# Mutating a nanobody against an HTH OST-type domain

The starting design is a 112-residue nanobody that rests all three CDR loops on an HTH OST-type domain-containing protein from Rodentibacter trehalosifermentans. All structures and outcomes here are computed predictions, not laboratory measurements.

Target sequence: MKKNDDIESNINYDEIKKAFEKVEKNGTALLSTFAESLNRIGFQYKSHGYKRFFDFCNDLEGYEIISHDDDQTFSIKPQN

Starting design: EVQLVESGGGLVQAGGSLRLSCVASGIKIRLAFIAWYRQPPGNERDWVATIIDDDIDYADSVKGRFTVSRDNAKNTLYLQMNSLEPEDTATYYCWDAIFDIWGQGTLVTVSS

This is the structural model for those sequences.
């Protein structure tokens, strides 16, 4: 588990939006490709206290997770 | 529930080859974010390789010797290890980044 002594770190939602827009198709993105897009810009969800990327996405304000294939694959989209 | 099970480890002489398998259940491996890690005896886990969709990245220490592939019909990820060296001795794990799920590992021992 990676620990971060600075708990005042803020999520840069502009970077989140840009990373999502790079990989979304018809308003949704696979969690795996969204994770890759965030990795490419150096975003580290673990520095914000998350072990699972899923939990980070589930807490991400303004976005919602969508499950597919009997909960075997997951996507994310902006909330309306 | 997501589960990963590694297999294929064993004892091999330096210069030899092994193929490891990681069988997934509860996720579709084609659409997952999966990595291979290894833990040498008495050391921390080291990153080996990552596959996301068709993007594959390798640690510098294994480039040209190790190859990741998958069989979507069997929901299985493979690690082909060639030109093995004693420094490759480790327990090899597959890991799903989305859910932070690790397999139980498979031991590879490379003798000189």
């Amino acid at each position: 588990m990676k620990k971060n002594d600075d708990i005042e770190s803020n999520i840069n939602y502009d970077e989140i939006k840009k990373a999502f827009e790079k990989v979304e198709k018809n308003g949704t993105a696979l969690l795996s490709t969204f994770a890759e897009s965030l990795n490419r810009i150096g975003f580290q969800y673990k520095s914000h206290g998350y072990k699972r990327f899923f939990d980070f996405c589930n807490d991400l304000e303004g976005y919602e997770i969508i499950s597919h294939d009997d909960d075997q694959t997951f996507s994310i989209k902006p909330q309306n | 529930e997501v589960q990963l099970v590694e297999s294929g480890g064993g004892l091999v002489q330096a210069g030899g080859s092994l193929r490891l398998s990681c069988v997934a259940s509860g996720i579709k491996i084609r659409l997952a974010f999966i990595a291979w890690y290894r833990q040498p005896p008495g050391n921390e886990r080291d990153w080996v390789a990552t596959i996301i969709d068709d993007d594959i990245d390798y640690a510098d220490s294994v480039k040209g010797r190790f190859t990741v592939s998958r069989d979507n019909a069997k929901n299985t990820l493979y690690l082909q290890m060639n030109s093995l060296e004693p420094e490759d001795t480790a327990t090899y794990y597959c890991w799903d980044a989305i859910f932070d799920i690790w397999g139980q590992g498979t031991l590879v021992t490379v003798s000189s």

Numbering runs sequentially along each chain and follows no antibody scheme. In CDR1, K28 forms a salt bridge with target D69 and pairs its backbone with target Q72, while L31 lies against target T73 and F33 against target S32 and A35. In CDR2, I52 meets target S32 and E36, and D55 pairs with target R40. CDR3 sets I98 and F99 on a hydrophobic patch made of target L31, F53, F54 and F74, with D100 beside target K51 and R52.

Each variant is built on the best design so far, called the working design, and compared with it.

## D53->E

D53->E is predicted to improve binding and is carried forward. The CDR2 aspartate has no consistent contact with the target, whereas glutamate, longer by a methylene, just reaches target L30 and T33. The charge is unchanged, so reach is a plausible reason, although the contact is light.

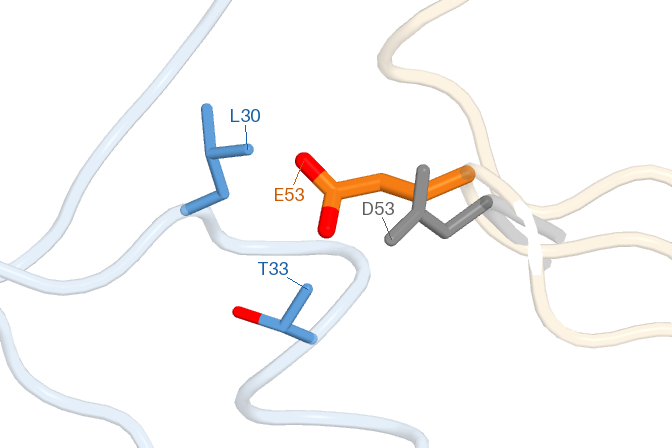
Binder D53->E near target L30 and T33, with the old side chain in gray, the new one in orange and target residues in blue. Dashes in these pictures mark polar contacts in a single prediction; the text counts only contacts that most of the models share.

## A32->N + D100->Y

A32->N + D100->Y ranks far worse. In the working design, binder A32 grazes target S32, and binder D100 lies along target K51 and R52, making a salt bridge with the lysine. The variant cannot be placed reliably on the target. Crowding in CDR1 or the lost charge in CDR3 could be responsible, but the two cannot be separated.

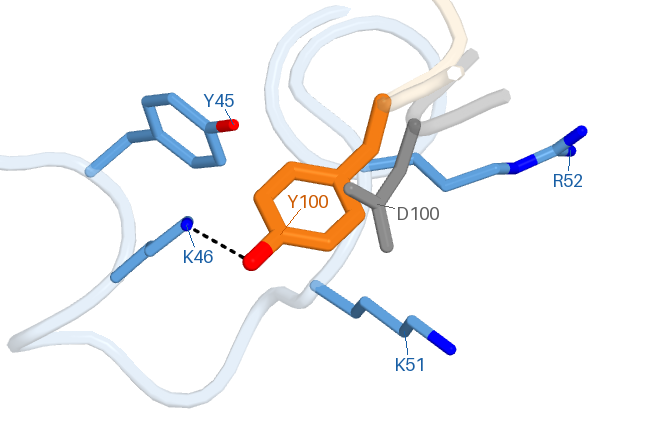
Binder D100->Y with target Y45, K46, K51 and R52.

## I52->K

I52->K gives a large predicted loss. The isoleucine rests against S32 and E36 on a target helix. Lysine might seem a natural partner for that glutamate, yet no dependable binding mode emerges. The site probably suits a compact, nonpolar side chain better than a long, charged one.

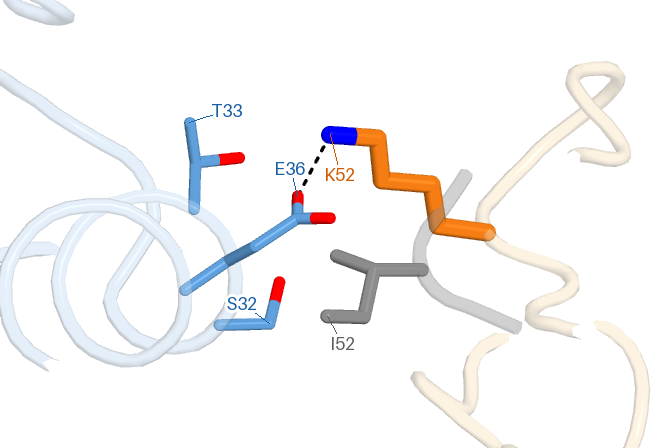
Binder I52->K beside target S32, T33 and E36.

## F33->K + F99->M

F33->K + F99->M is predicted to be tolerated, with no clear gain, and is not kept. Binder K33 still meets target S32 but trades target A35 for a salt bridge with target E36. Binder M99 retains target F54 and loses target F74. CDR1 also shifts: its backbone hydrogen bond to target Q72 passes from K28 to G26, and binder V2 and I27 settle against that glutamine. Gains and losses may be cancelling.

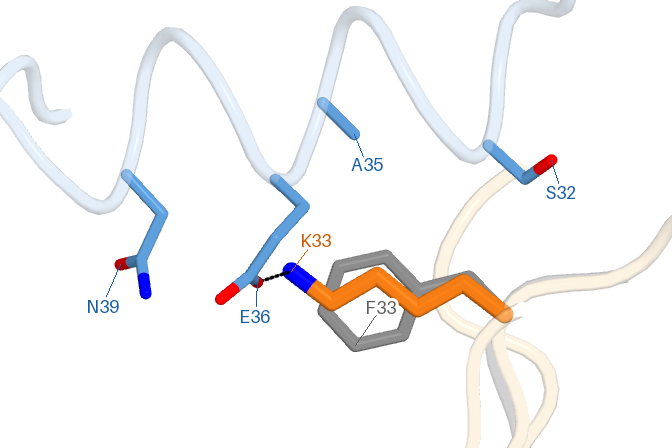
Binder F33->K among target S32, A35, E36 and N39.

## A32->T + I52->Y

A32->T + I52->Y is computed to be strongly unfavorable. Both mutations enlarge binder residues that meet target S32, and the resulting complex is too uncertain to interpret. Excess bulk against the target helix is a reasonable guess, though either mutation could be the cause.

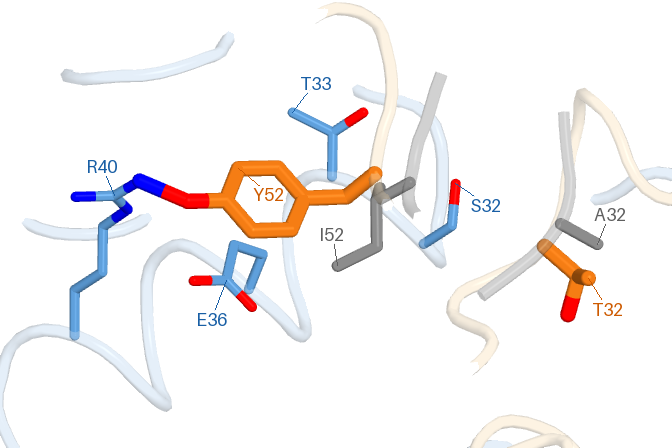
Binder A32->T + I52->Y with target S32, T33, E36 and R40.

## L31->Y + F33->Y

L31->Y + F33->Y ranks better, and both tyrosines join the working design. Like the leucine, binder Y31 lies against target L30 and T73 and hydrogen-bonds through its backbone to target S32. Binder Y33 keeps the phenylalanine's contacts with target S32 and A35, and nearby binder K28 now also leans on target Q72. The larger side chains may cover this partly polar surface more fully, but neither can be credited alone.

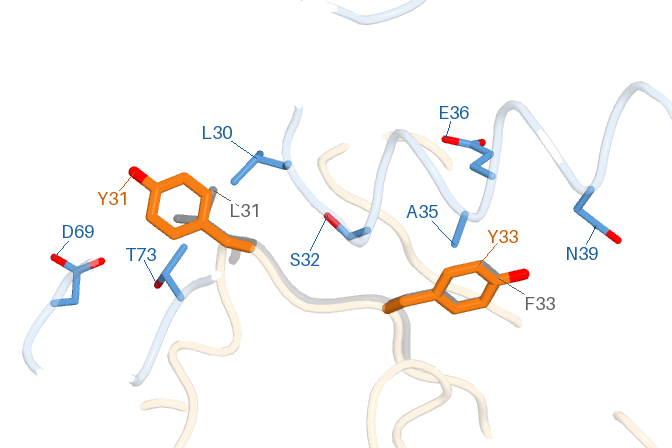
Binder L31->Y + F33->Y with target residues including L30, S32, A35, N39 and T73.

## K28->R

K28->R ranks about the same, so lysine stays. Arginine reproduces the contacts with target D69 and Q72, including the backbone hydrogen bond to the latter. Both side chains are long and positive, and a bond between backbones needs neither in particular.

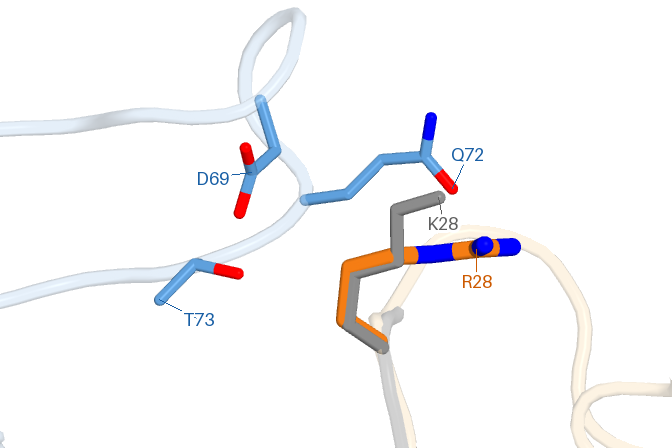
Binder K28->R next to target D69, Q72 and T73.

## D100->E

D100->E is predicted to be advantageous and is adopted. By this stage the binder's aspartate only rests against target R52. Glutamate gives up that contact and forms a salt bridge with target K46. Its extra length presumably carries the negative charge to a better partner within this basic region.

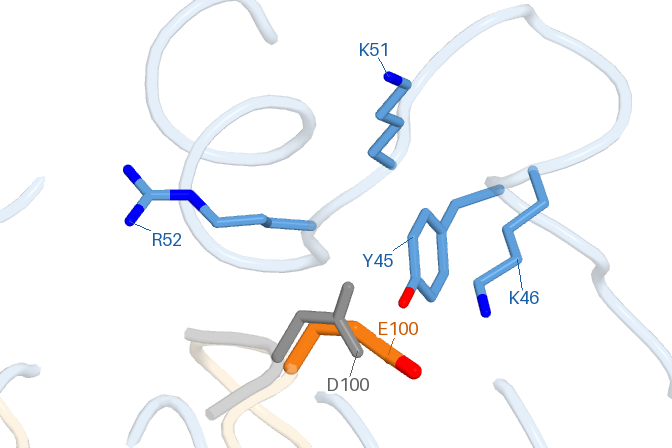
Binder D100->E with target Y45, K46, K51 and R52.

## I98->F

I98->F is predicted to impair binding. The isoleucine fits against target L31, F53 and F54, with backbone hydrogen bonds to both phenylalanines. The new ring reaches target S32 but loses the packing against target F54 and the backbone bond to target F53. Binder Y31 and Y33 also lose their hold on target S32. The ring appears to displace its neighbors, at a cost that new contacts from binder K28 and I52 do not repay.

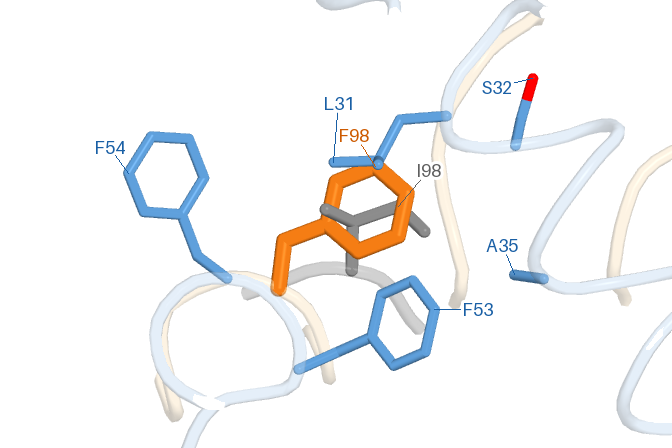
Binder I98->F among target L31, S32, A35, F53 and F54.

## Y31->W

Y31->W is computed to be neutral, and the working design keeps tyrosine. Tryptophan covers the same target residues, L30 and T73, and preserves the backbone hydrogen bond to target S32. There seems to be room for a larger ring but little more for it to touch.

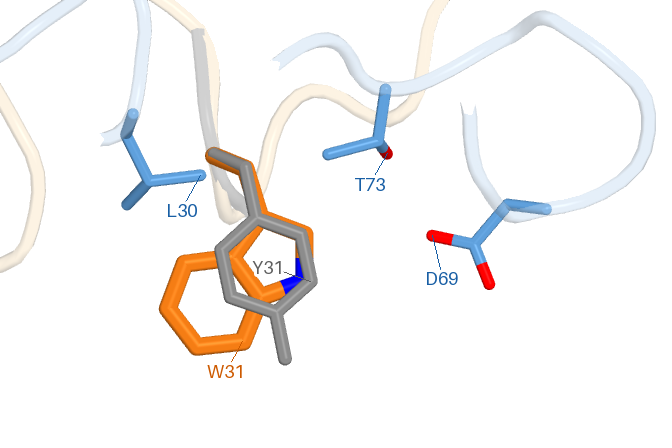
Binder Y31->W near target L30, D69 and T73.

## G26->P

G26->P leaves the ranking essentially unchanged and is not retained. Proline, like glycine, only brushes target D71 and Q72, while the contact between binder K28 and target D69 changes from packing to a salt bridge. This edge of CDR1 apparently accepts a stiffer backbone.

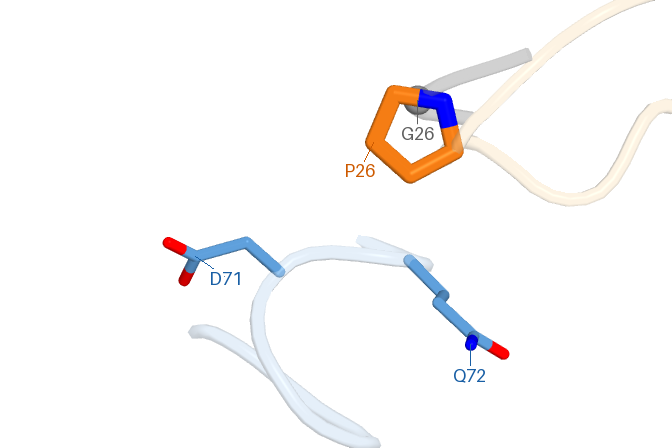
Binder G26->P beside target D71 and Q72.

## Y31->T + I98->H

Y31->T + I98->H is predicted to be highly damaging. Binder T31 keeps the tyrosine's contacts and adds a hydrogen bond to target T73. Binder H98 retains the backbone bonds to target F53 and F54 but no longer packs against them, and binder Y33 loses target S32. A polar ring in the hydrophobic patch is a likely problem, although the smaller threonine may contribute too.

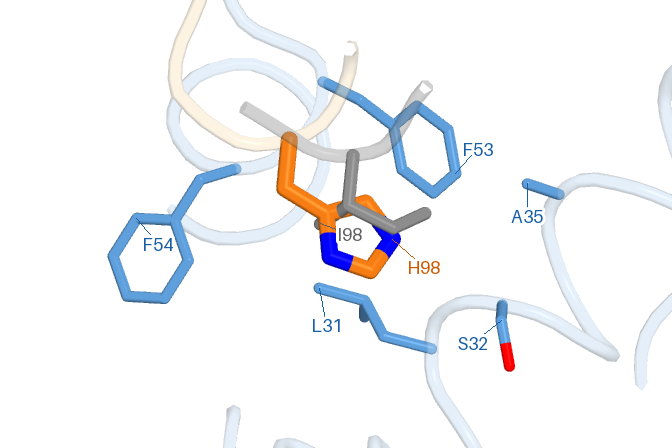
Binder I98->H among target L31, S32, A35, F53 and F54.

## Y31->R + I98->P

Y31->R + I98->P brings a large predicted loss. No trustworthy complex is available to explain it. Proline lacks an amide hydrogen and could disrupt the backbone pairing with target F53 and F54, while arginine puts a charge where tyrosine covers target L30. Either might matter.

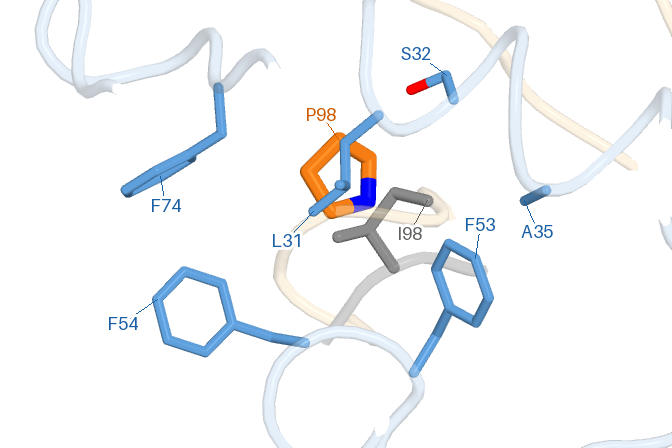
Binder I98->P with target residues including L31, F53, F54 and F74.

## F99->L

F99->L ranks far worse. The binder's phenylalanine spans target F54 and F74, whereas leucine reaches only the former, and a new salt bridge between binder K28 and target D69 does not compensate. Lost aromatic packing is probably only part of the reason, because the tolerated F33->K + F99->M variant also loses target F74. Methionine's flexibility or the accompanying changes in CDR1 may make the difference there.

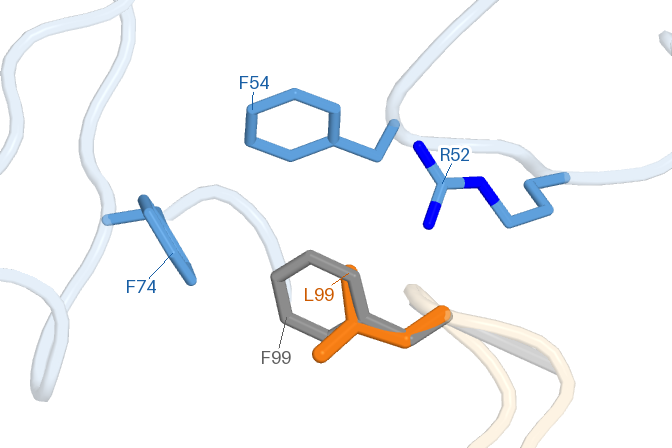
Binder F99->L near target R52, F54 and F74.

## G26->A

G26->A is predicted to be tolerated without benefit, so glycine remains. Alanine makes the same glancing contact with target D71 and Q72. Together with the proline variant, this suggests that the position contributes little.

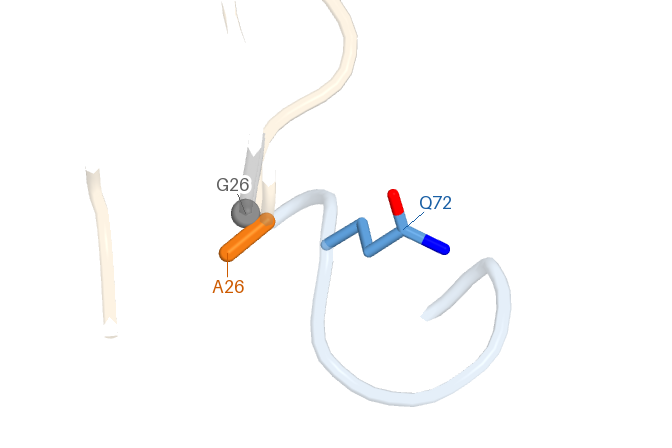
Binder G26->A beside target Q72.

## K28->R + I56->L

K28->R + I56->L ranks about level with the working design, and neither mutation is kept. Arginine again matches lysine at target D69 and Q72. Binder position 56 has no lasting contact with the target as either isoleucine or leucine.

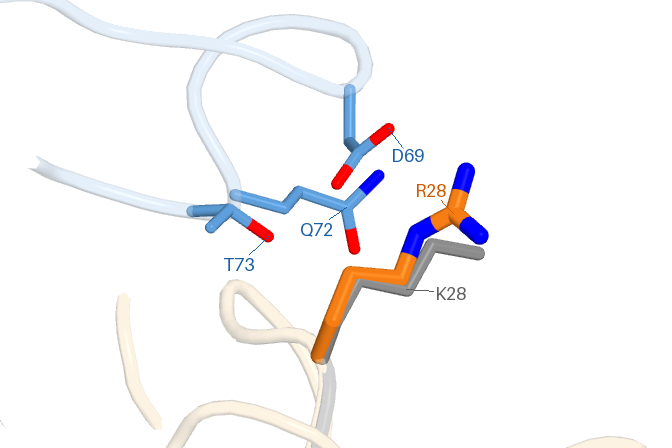
Binder K28->R with target D69, Q72 and T73.

## D53->E + L31->Y + F33->Y + D100->E

The best design overall combines these four mutations and ranks far better than the start.

Final design: EVQLVESGGGLVQAGGSLRLSCVASGIKIRYAYIAWYRQPPGNERDWVATIIEDDIDYADSVKGRFTVSRDNAKNTLYLQMNSLEPEDTATYYCWDAIFEIWGQGTLVTVSS

In its confidently predicted interface, binder E53 rests against target L30 and T33. Binder Y33 also touches target E36 and hydrogen-bonds to target N39, contacts not seen when the tyrosine first enters.

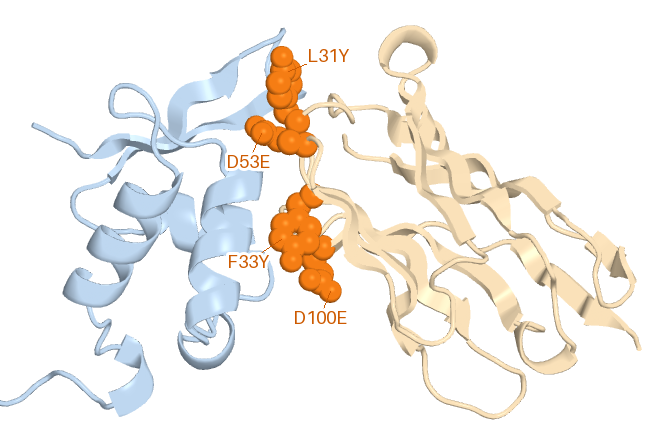
The final complex, with the target in pale blue, the binder in pale orange and side chains that differ from the start as orange spheres.

## What this target wants from a binder

The predictions favor a hydrophobic CDR3 anchor: isoleucine at binder 98, with its backbone paired to target F53 and F54, and phenylalanine at binder 99, spanning target F54 and F74. In CDR1 they favor tyrosines together at 31 and 33, with tryptophan an equal alternative at 31. They also favor compact isoleucine at binder 52 and the reach of glutamate at binder 53 and 100, the latter pairing with target K46. Binder 28 accepts lysine or arginine, and binder 26 and 56 are indifferent to the mutations tried.

The clearest predicted liabilities in the binder are lysine at 52, leucine at 99 and, less severely, phenylalanine at 98. Larger residues at 32, tyrosine at 52 or 100, threonine or arginine at 31, and histidine or proline at 98 are also best avoided, although the evidence against them comes only from paired mutations.